Antibody Fv variants against benzoyl-CoA oxygenase component A

Target, bacterial benzoyl-CoA oxygenase component A: MKGSIRIDQERCKGCSLCMEFCPKKAIFLSDTLNVKGYFVVSFDEGRECTGCATCAVMCPEVAIEVFRN

Starting Fv and first template, numbered sequentially along each chain: VH: EVQLVQSGAEVKKPGASVKVSCKASGYTDTLYYMHWVRQAPGQGLEWIGGIFLGYGKPKYRQKFQGRVTMTADTSTSTVYMELSSLRSEDTAVYYCARADGRYSGGLYRPHINVWGQGTLVTVSS VL: DVQVTQSPSSLSASVGDRVTITCRSSQSLVTISGISRLSWYLHKPGKAPQLLIYEASNRESGVPDRFSGSGSGTDFTLTISSLQPEDFATYYCMQNYRYPRTFGQGTKVEIK

Here is the predicted structure of the unmutated complex.
Amino acid sequence: MKGSIRIDQERCKGCSLCMEFCPKKAIFLSDTLNVKGYFVVSFDEGRECTGCATCAVMCPEVAIEVFRN
Amino acid sequence: EVQLVQSGAEVKKPGASVKVSCKASGYTDTLYYMHWVRQAPGQGLEWIGGIFLGYGKPKYRQKFQGRVTMTADTSTSTVYMELSSLRSEDTAVYYCARADGRYSGGLYRPHINVWGQGTLVTVSS
Amino acid sequence: DVQVTQSPSSLSASVGDRVTITCRSSQSLVTISGISRLSWYLHKPGKAPQLLIYEASNRESGVPDRFSGSGSGTDFTLTISSLQPEDFATYYCMQNYRYPRTFGQGTKVEIK
């Protein structure tokens, strides 16, 4: 199953939860700051997403939406 | 379909603790978020907190921080909520609840639509 | 915390009436995909809450089409187009845009 995610980086506060629990290790903490001064996570385009939705469920800022297909 | 079955009613004295269980049955996945919601007599619905079953990471509403503990047992698909230092205002029906985890229109839908039957906790002297 | 506030707190209506209940959020509930994370629940004494509407306007499966939701961002409305005797209940909006999840204070609908 192929999936994708959208990250609302302005909501992101750079916690480790989505990175830690992504089974594909597809999410990393970037060196980009959002307008509130947090380093934000990004999707690694070299990795596969299966659409498992773990990252969306774990995000305390509710910043991630998950798509399949 | 997922069904949520909660433990039975409890009567407690002030200062005691109560532990309510919520077992998922039917079609079960191993990774989902379980919410706890209560309603005191004459009051509205109140979100208490929740826990991610697969990894045991709880979140609590601030007013319950320090008095509530949520744990999970993935082998039995059971989540527990323990509330300590009970007061009379903790008298309420306690519900566990979760999203069924479906996709619609290609998007994961996280809205809560599966509820346990509720557990009445009465705190009286 | 995101506050959601319902109006009115209670109302009385006759069978067949059109009923509207409003919910206002202290901040926008719209995601970057344009989805408003606001749900409506029906709650009757002795029963678990029942989801009616999710994402502001989507009717949950099995919910009668007399229930509809509208609005986006901060202002939302639940409409019951023709009130039935079984619609006596308390109605809650809830936001799932941020943790903690928060409910409105509820609207009690009483049937004359």
């Amino acid at each position: 199953m192929k999936g994708s995610i959208r990250i609302d980086q302005e909501r992101c506060k750079g916690c480790s939860l989505c990175m830690e629990f992504c089974p594909k290790k597809a999410i990393f903490l970037s060196d980009t700051l959002n307008v509130k001064g947090y380093f934000v996570v990004s999707f690694d385009e070299g990795r596969e997403c299966t659409g498992c939705a773990t990252c969306a469920v774990m995000c305390p800022e509710v910043a991630i939406e998950v798509f399949r297909n | 379909e997922v069904q949520l079955v909660q433990s039975g009613a409890e009567v407690k004295k002030p200062g005691a603790s109560v532990k309510v269980s919520c077992k998922a049955s039917g079609y079960t996945d191993t990774l989902y978020y379980m919410h706890w919601v209560r309603q005191a007599p004459g009051q509205g619905l109140e979100w208490i907190g929740g826990i991610f079953l697969g990894y045991g990471k709880p979140k609590y509403r601030q007013k319950f921080q320090g008095r509530v503990t949520m744990t999970a047992d993935t082998s039995t698909s059971t989540v527990y909520m323990e509330l300590s230092s009970l007061r009379s205002e903790d008298t309420a029906v306690y519900y566990c609840a979760r999203a069924d985890g479906r996709y619609s229109g290609g998007l994961y839908r996280p809205h809560i639509n599966v509820w346990g039957q509720g557990t009445l906790v009465t705190v009286s002297s | 915390d995101v506050q959601v506030t319902q109006s009115p707190s209670s109302l009385s209506a006759s069978v067949g009436d059109r009923v509207t209940i409003t919910c206002r959020s202290s901040q926008s509930l719209v995601t970057i995909s344009g989805i408003s994370r606001l749900s409506w629940y029906l709650h009757k004494p002795g029963k678990a809450p029942q989801l009616l509407i999710y994402e502001a306007s989507n009717r949950e499966s099995g919910v009668p089409d007399r229930f509809s939701g509208s609005g986006s961002g901060t202002d939302f409305t639940l409409t019951i187009s023709s009130l039935q005797p079984e619609d006596f209940a308390t109605y809650y909006c809830m936001q799932n845009y941020r943790y903690p999840r928060t409910f409105g204070q509820g609207t009690k609908v009483e049937i004359k």

All structures and outcomes here are computed predictions, and none is a laboratory measurement.

Variant 1. VH Lys59Asn/VL Ser33Met gives a large predicted loss in binding. In the template, VL Ser33 in CDR-L1 hydrogen-bonds to target Glu65, while VH Lys59 in CDR-H2 has no consistent partner. The variant cannot be placed reliably on the target. Methionine lacks the serine hydroxyl, which is a plausible cause, but the two edits are not separated.

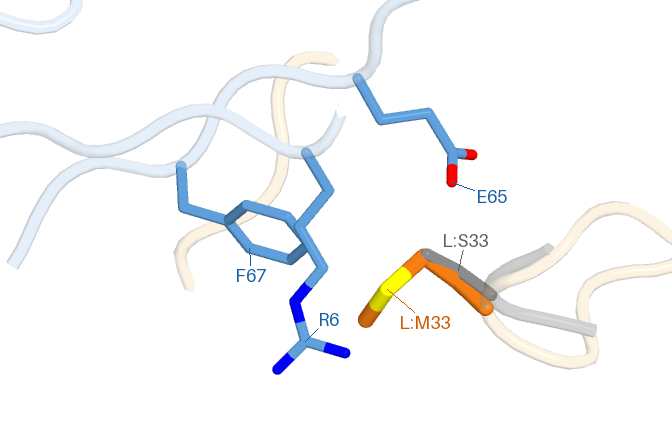
VL Ser33Met, with the old side chain in gray, the new one in orange, and target Arg6, Glu65 and Phe67 in blue. Dashes in these pictures mark polar contacts in a single prediction; some don't hold up in repeat predictions, and the text doesn't count them.

Variant 2. VH Tyr103Met is predicted to weaken binding greatly. This CDR-H3 tyrosine hydrogen-bonds to the backbone of target Gly51 and lies against target Val66 and Arg68. With methionine, no dependable binding mode emerges. A flexible hydrophobic chain apparently cannot replace a flat ring tipped with a hydroxyl.

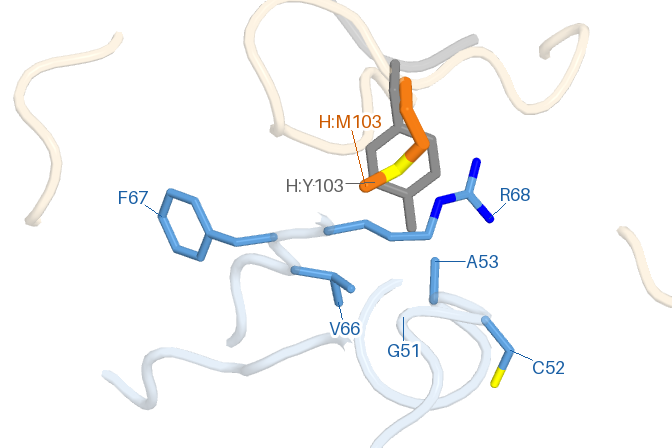
VH Tyr103Met with target Gly51, Val66, Phe67 and Arg68.

Variant 3. With VH Tyr55His/VL Arg37Tyr, predicted affinity is far lower. VH Tyr55 in CDR-H2 rests on target Phe21, and VL Arg37 in CDR-L1 only grazes target Val62, Ile64 and Glu65. The variant's placement is too uncertain to read new contacts. The smaller, more polar histidine may cover Phe21 poorly, or the positive charge near Glu65 may be missed.

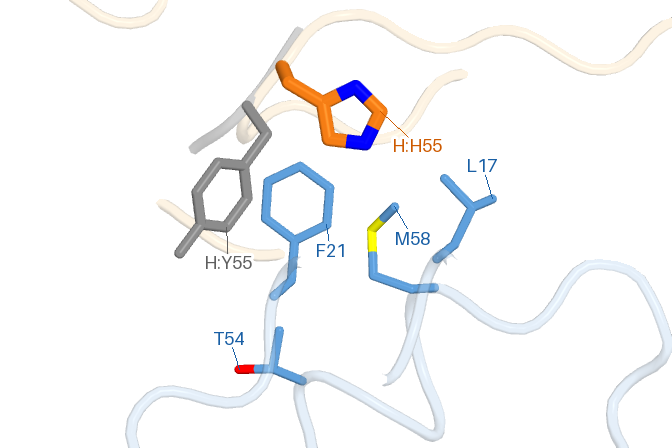
VH Tyr55His with target Leu17, Phe21, Thr54 and Met58.

Variant 4. VH Leu31Asn gives a predicted gain in binding and becomes the template. Both the old and the new CDR-H1 side chain only brush target Thr54, so the contacts do not explain the gain. A polar amide may be better suited than leucine to the edge of the interface, beside a threonine.

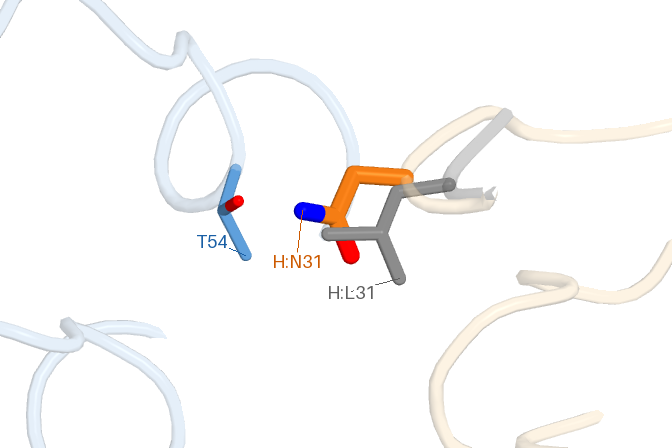
VH Leu31Asn with target Thr54.

Variant 5. VL Ile32Gln is predicted to destabilize the complex severely. The CDR-L1 isoleucine packs against target Arg6 and Asp8, and the glutamine variant finds no well-defined position on the target. Although both partners are charged, the contact probably depends on a compact hydrophobic group meeting their carbon atoms.

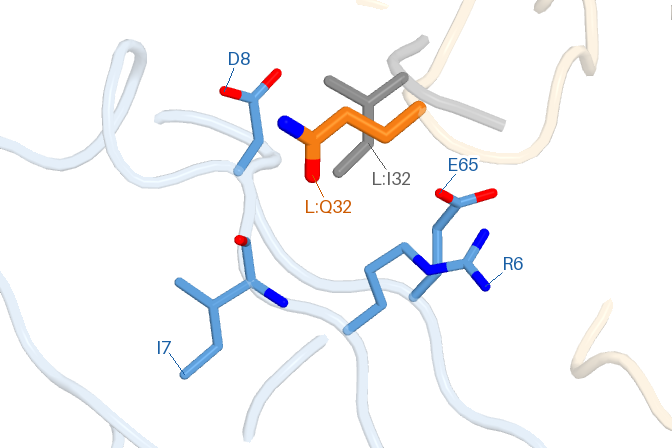
VL Ile32Gln with target Arg6, Ile7, Asp8 and Glu65.

Variant 6. For VH Tyr103Asn/VL Tyr97Phe, the predicted loss is large. In the template, VH Tyr103 bonds to the target Gly51 backbone and covers target Val66, Phe67 and Arg68. VL Tyr97 in CDR-L3 lies against target Arg11 and hydrogen-bonds to it through both backbone and side chain. No trustworthy complex is obtained for the variant. Given variant 2, losing the VH ring could be enough, and the cost of removing the VL hydroxyl remains unknown.

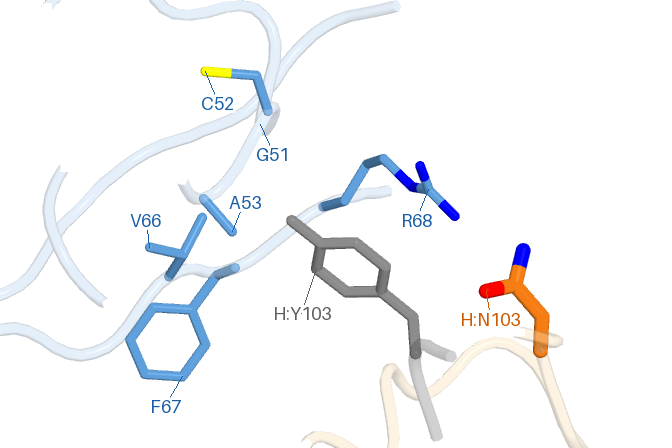
VH Tyr103Asn, laid onto the template's pose, with target Gly51, Val66, Phe67 and Arg68.

Variant 7. VH Lys57Pro lowers predicted affinity. The template's CDR-H2 lysine lies across target Phe21 and Met58, presumably using its methylene groups, whereas proline keeps only a faint contact with Met58. The shorter reach probably leaves this hydrophobic patch less covered, and proline may also constrain the loop.

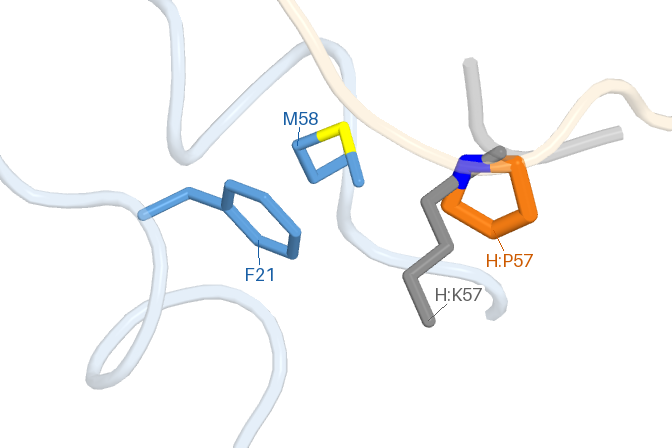
VH Lys57Pro with target Phe21 and Met58.

Variant 8. VH Tyr55Trp/VL Ser36Asn is predicted to strengthen binding, and both edits pass into the template. Where the tyrosine packs against target Phe21 alone, VH Trp55 spans target Leu17, Phe21 and Met58, although VH Tyr33 loses its contact with target Val57. VL position 36 in CDR-L1 has no lasting target contact in either form. The larger ring on these helical residues seems the likelier contributor, but this pair alone cannot show that.

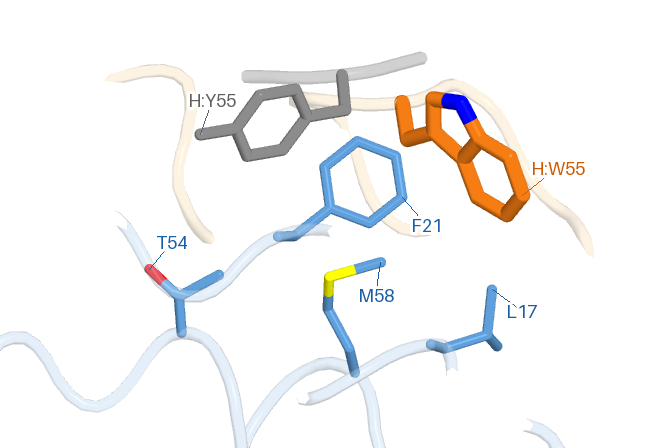
VH Tyr55Trp with target Leu17, Phe21, Thr54 and Met58.

Variant 9. VH Leu107Val is predicted to stabilize the complex and is carried forward. Either CDR-H3 side chain sits against target Phe67. Elsewhere, the VL Ile32 backbone gains a hydrogen bond to target Arg6, and VL Tyr97 loses its side-chain bond to target Arg11. The flanking VH Gly106 and Tyr108 pair backbone to backbone with target strand residues Arg68 and Val66, so valine's preference for an extended conformation may help.

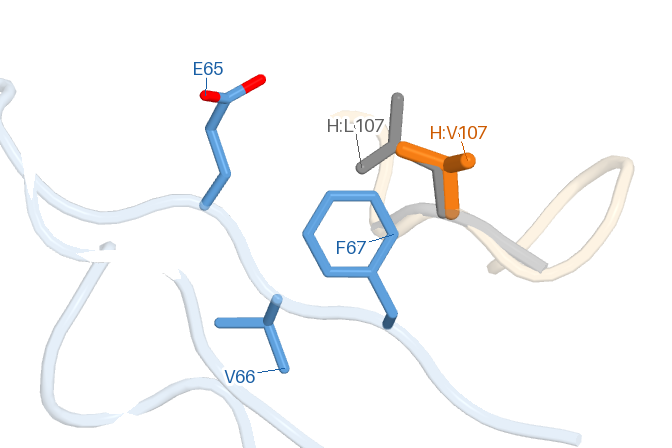
VH Leu107Val with target Glu65, Val66 and Phe67.

Variant 10. VL Ser33Thr brings a predicted loss. The template's serine hydrogen-bonds to both target Arg6 and Glu65. Threonine keeps only the Glu65 bond, while packing against both residues and target Phe67. Its neighbor VL Ile32 loses both its backbone bond and its packing with Arg6. The extra methyl group appears to disturb a closely fitted polar network.

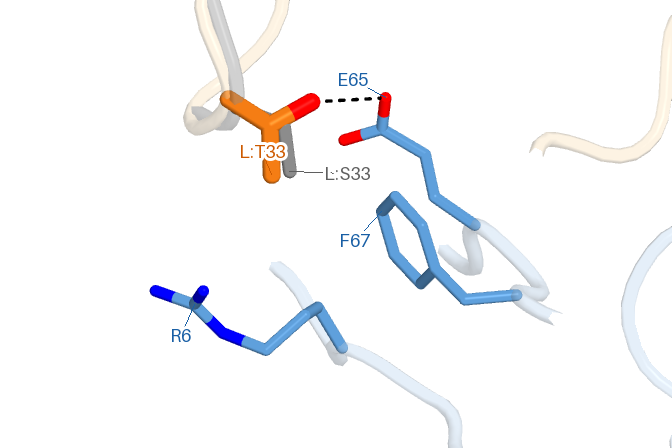
VL Ser33Thr with target Arg6, Glu65 and Phe67.

Variant 11. With VH Asn31Leu/VL Tyr99Pro, predicted affinity is much lower. In the current template VH Asn31 hydrogen-bonds to target Thr54, which leucine merely skims. In CDR-L3, VL Tyr99 rests on target Val62, while proline meets target Glu61 instead. VL Arg98 also comes near the like-charged target Lys36, VH Trp55 leaves target Met58, and VL Ile32 loses its bond to target Arg6. The reversion undoes the edit favored in variant 4 and proline may reshape CDR-L3, so both could contribute.

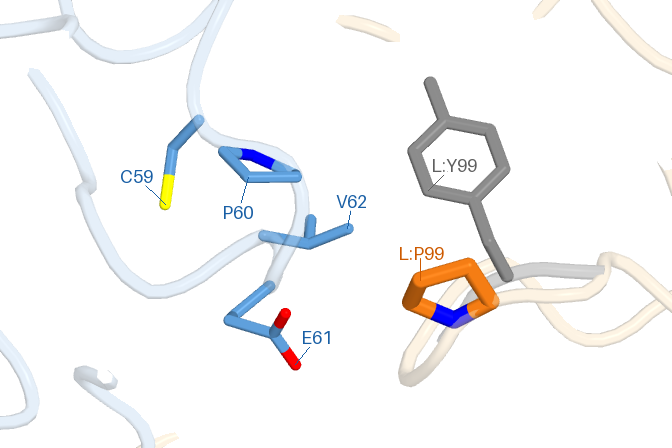
VL Tyr99Pro with target Cys59, Pro60, Glu61 and Val62.

Variant 12. VL Tyr97Arg is predicted to weaken binding sharply. Tyrosine lies against target Arg11 and bonds to it through the backbone. Arginine keeps the packing and adds a salt bridge to target Asp8 and a hydrogen bond to the target Val62 backbone. However, it loses the Arg11 bond and puts a positive charge beside that residue, which VL Arg98 now contacts too. The bond from VL Ile32 to target Arg6 also disappears. Repulsion among the arginines and the lost bonds probably outweigh the new pairings.

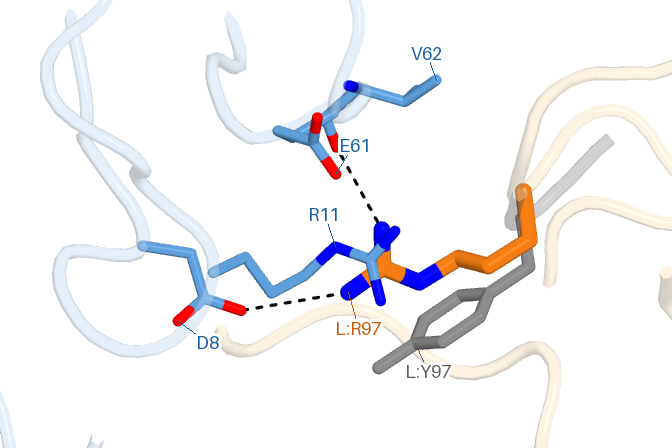
VL Tyr97Arg with target Asp8, Arg11, Glu61 and Val62.

Variant 13. VH Trp55Tyr results in a predicted loss. Here tyrosine reaches the same target residues as tryptophan, Leu17, Phe21 and Met58, so the difference may lie in how fully the broader indole covers them. Because VL Asn36 stays in place, this variant isolates a predicted benefit of tryptophan.

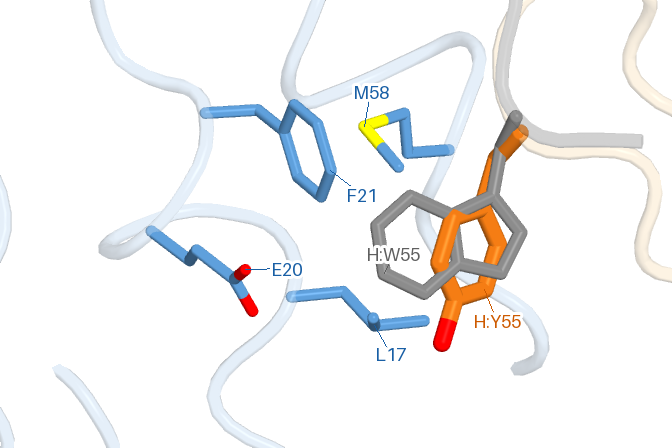
VH Trp55Tyr with target Leu17, Glu20, Phe21 and Met58.

Variant 14. VH Tyr103Ser is predicted to destabilize the complex greatly. Serine retains a hydroxyl but is probably too short to reach the target Gly51 backbone, and it has no ring to lay over target Val66, Phe67 and Arg68. As with methionine and asparagine here, the Fv has no reliable placement.

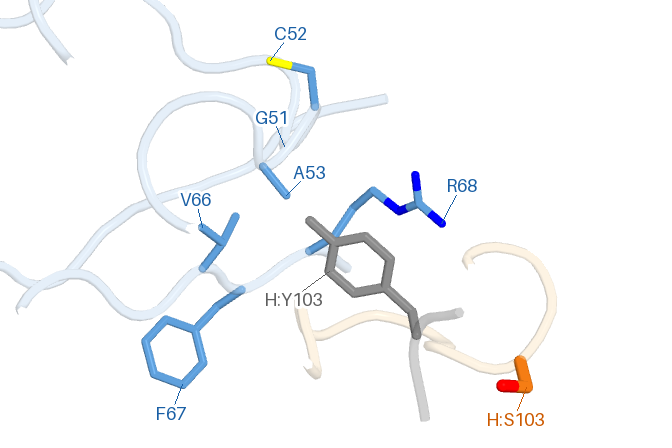
VH Tyr103Ser, laid onto the template's pose, with target Gly51, Val66, Phe67 and Arg68.

Variant 15. For VL Ile32Asp, predicted affinity is far lower. Isoleucine packs against target Arg6 and Asp8 and bonds to Arg6 through its backbone, while the variant's binding geometry is unresolved. Aspartate could repel Asp8, but neutral glutamine also fares badly, which points to lost hydrophobic packing as the shared cause.

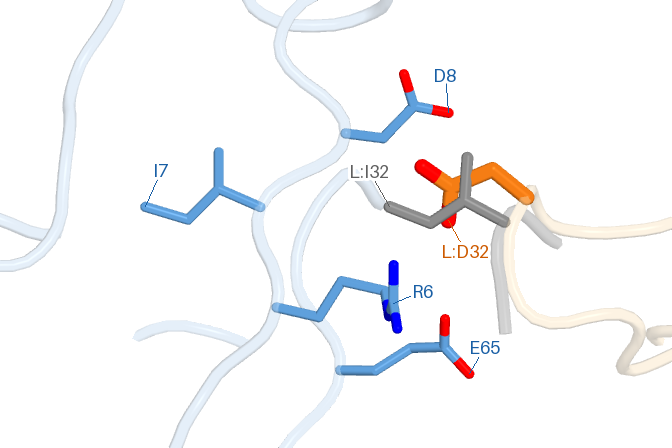
VL Ile32Asp with target Arg6, Ile7, Asp8 and Glu65.

Variant 16. VL Ser33Gly produces a large predicted loss. The serine's hydrogen bonds to target Arg6 and Glu65 give way to glancing contact, and the VL Ile32 backbone bond to Arg6 goes too. New packing of VL Tyr99 on target Pro60 does not compensate. The hydroxyl seems central, since threonine, which retains it, costs less.

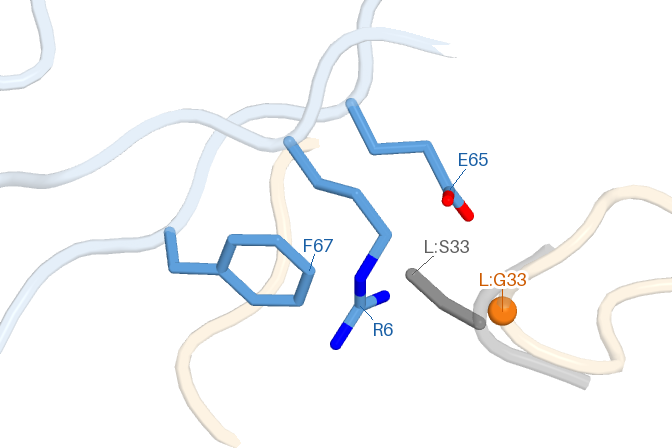
VL Ser33Gly with target Arg6, Glu65 and Phe67.

The best design of the series is variant 9, which carries VH Leu31Asn/Tyr55Trp/Leu107Val and VL Ser36Asn. Its predicted affinity is far higher than that of the starting Fv, and its interface is modelled with moderate confidence.

Final Fv: VH: EVQLVQSGAEVKKPGASVKVSCKASGYTDTNYYMHWVRQAPGQGLEWIGGIFLGWGKPKYRQKFQGRVTMTADTSTSTVYMELSSLRSEDTAVYYCARADGRYSGGVYRPHINVWGQGTLVTVSS VL: DVQVTQSPSSLSASVGDRVTITCRSSQSLVTISGINRLSWYLHKPGKAPQLLIYEASNRESGVPDRFSGSGSGTDFTLTISSLQPEDFATYYCMQNYRYPRTFGQGTKVEIK

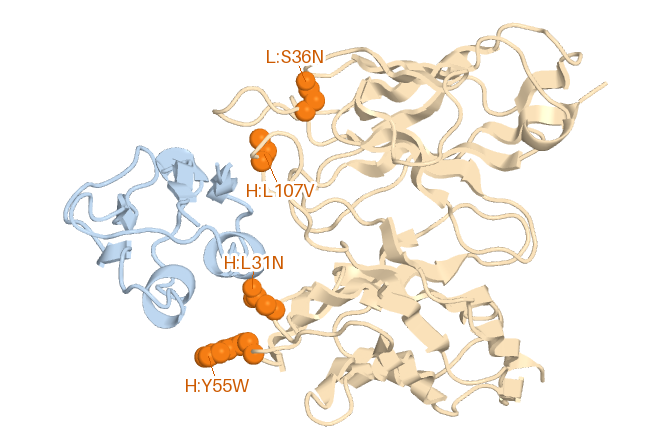
The whole final complex, with the target in pale blue, the Fv in pale orange, and side chains that differ from the start as orange spheres.

Against this target, the predictions favor a CDR-H3 that pairs with the target strand from Val66 to Arg68 through the backbones of VH Gly106 and Tyr108. They prefer valine to leucine at VH 107, and tyrosine at VH 103, where it supplies both a ring and a far-reaching hydroxyl. The hydrophobic face of the target's helices suits aromatic residues, with VH Phe52 on target Val57 and Met58, and tryptophan at VH 55 over target Leu17, Phe21 and Met58. Beside target Thr54, asparagine is preferred to leucine at VH 31.

In VL, the predictions favor hydrophobic Ile32 against target Arg6 and Asp8, the small hydroxyl side chain of Ser33 between target Arg6 and Glu65, and uncharged, aromatic Tyr97 against target Arg11. VL Thr31 and Tyr99 also contact the target, though neither is tested alone. The changes they count against are polar replacements for VL Ile32, a larger or absent side chain at VL 33, added positive charge beside target Arg11, proline at VH 57, and loss of the ring at VH 103.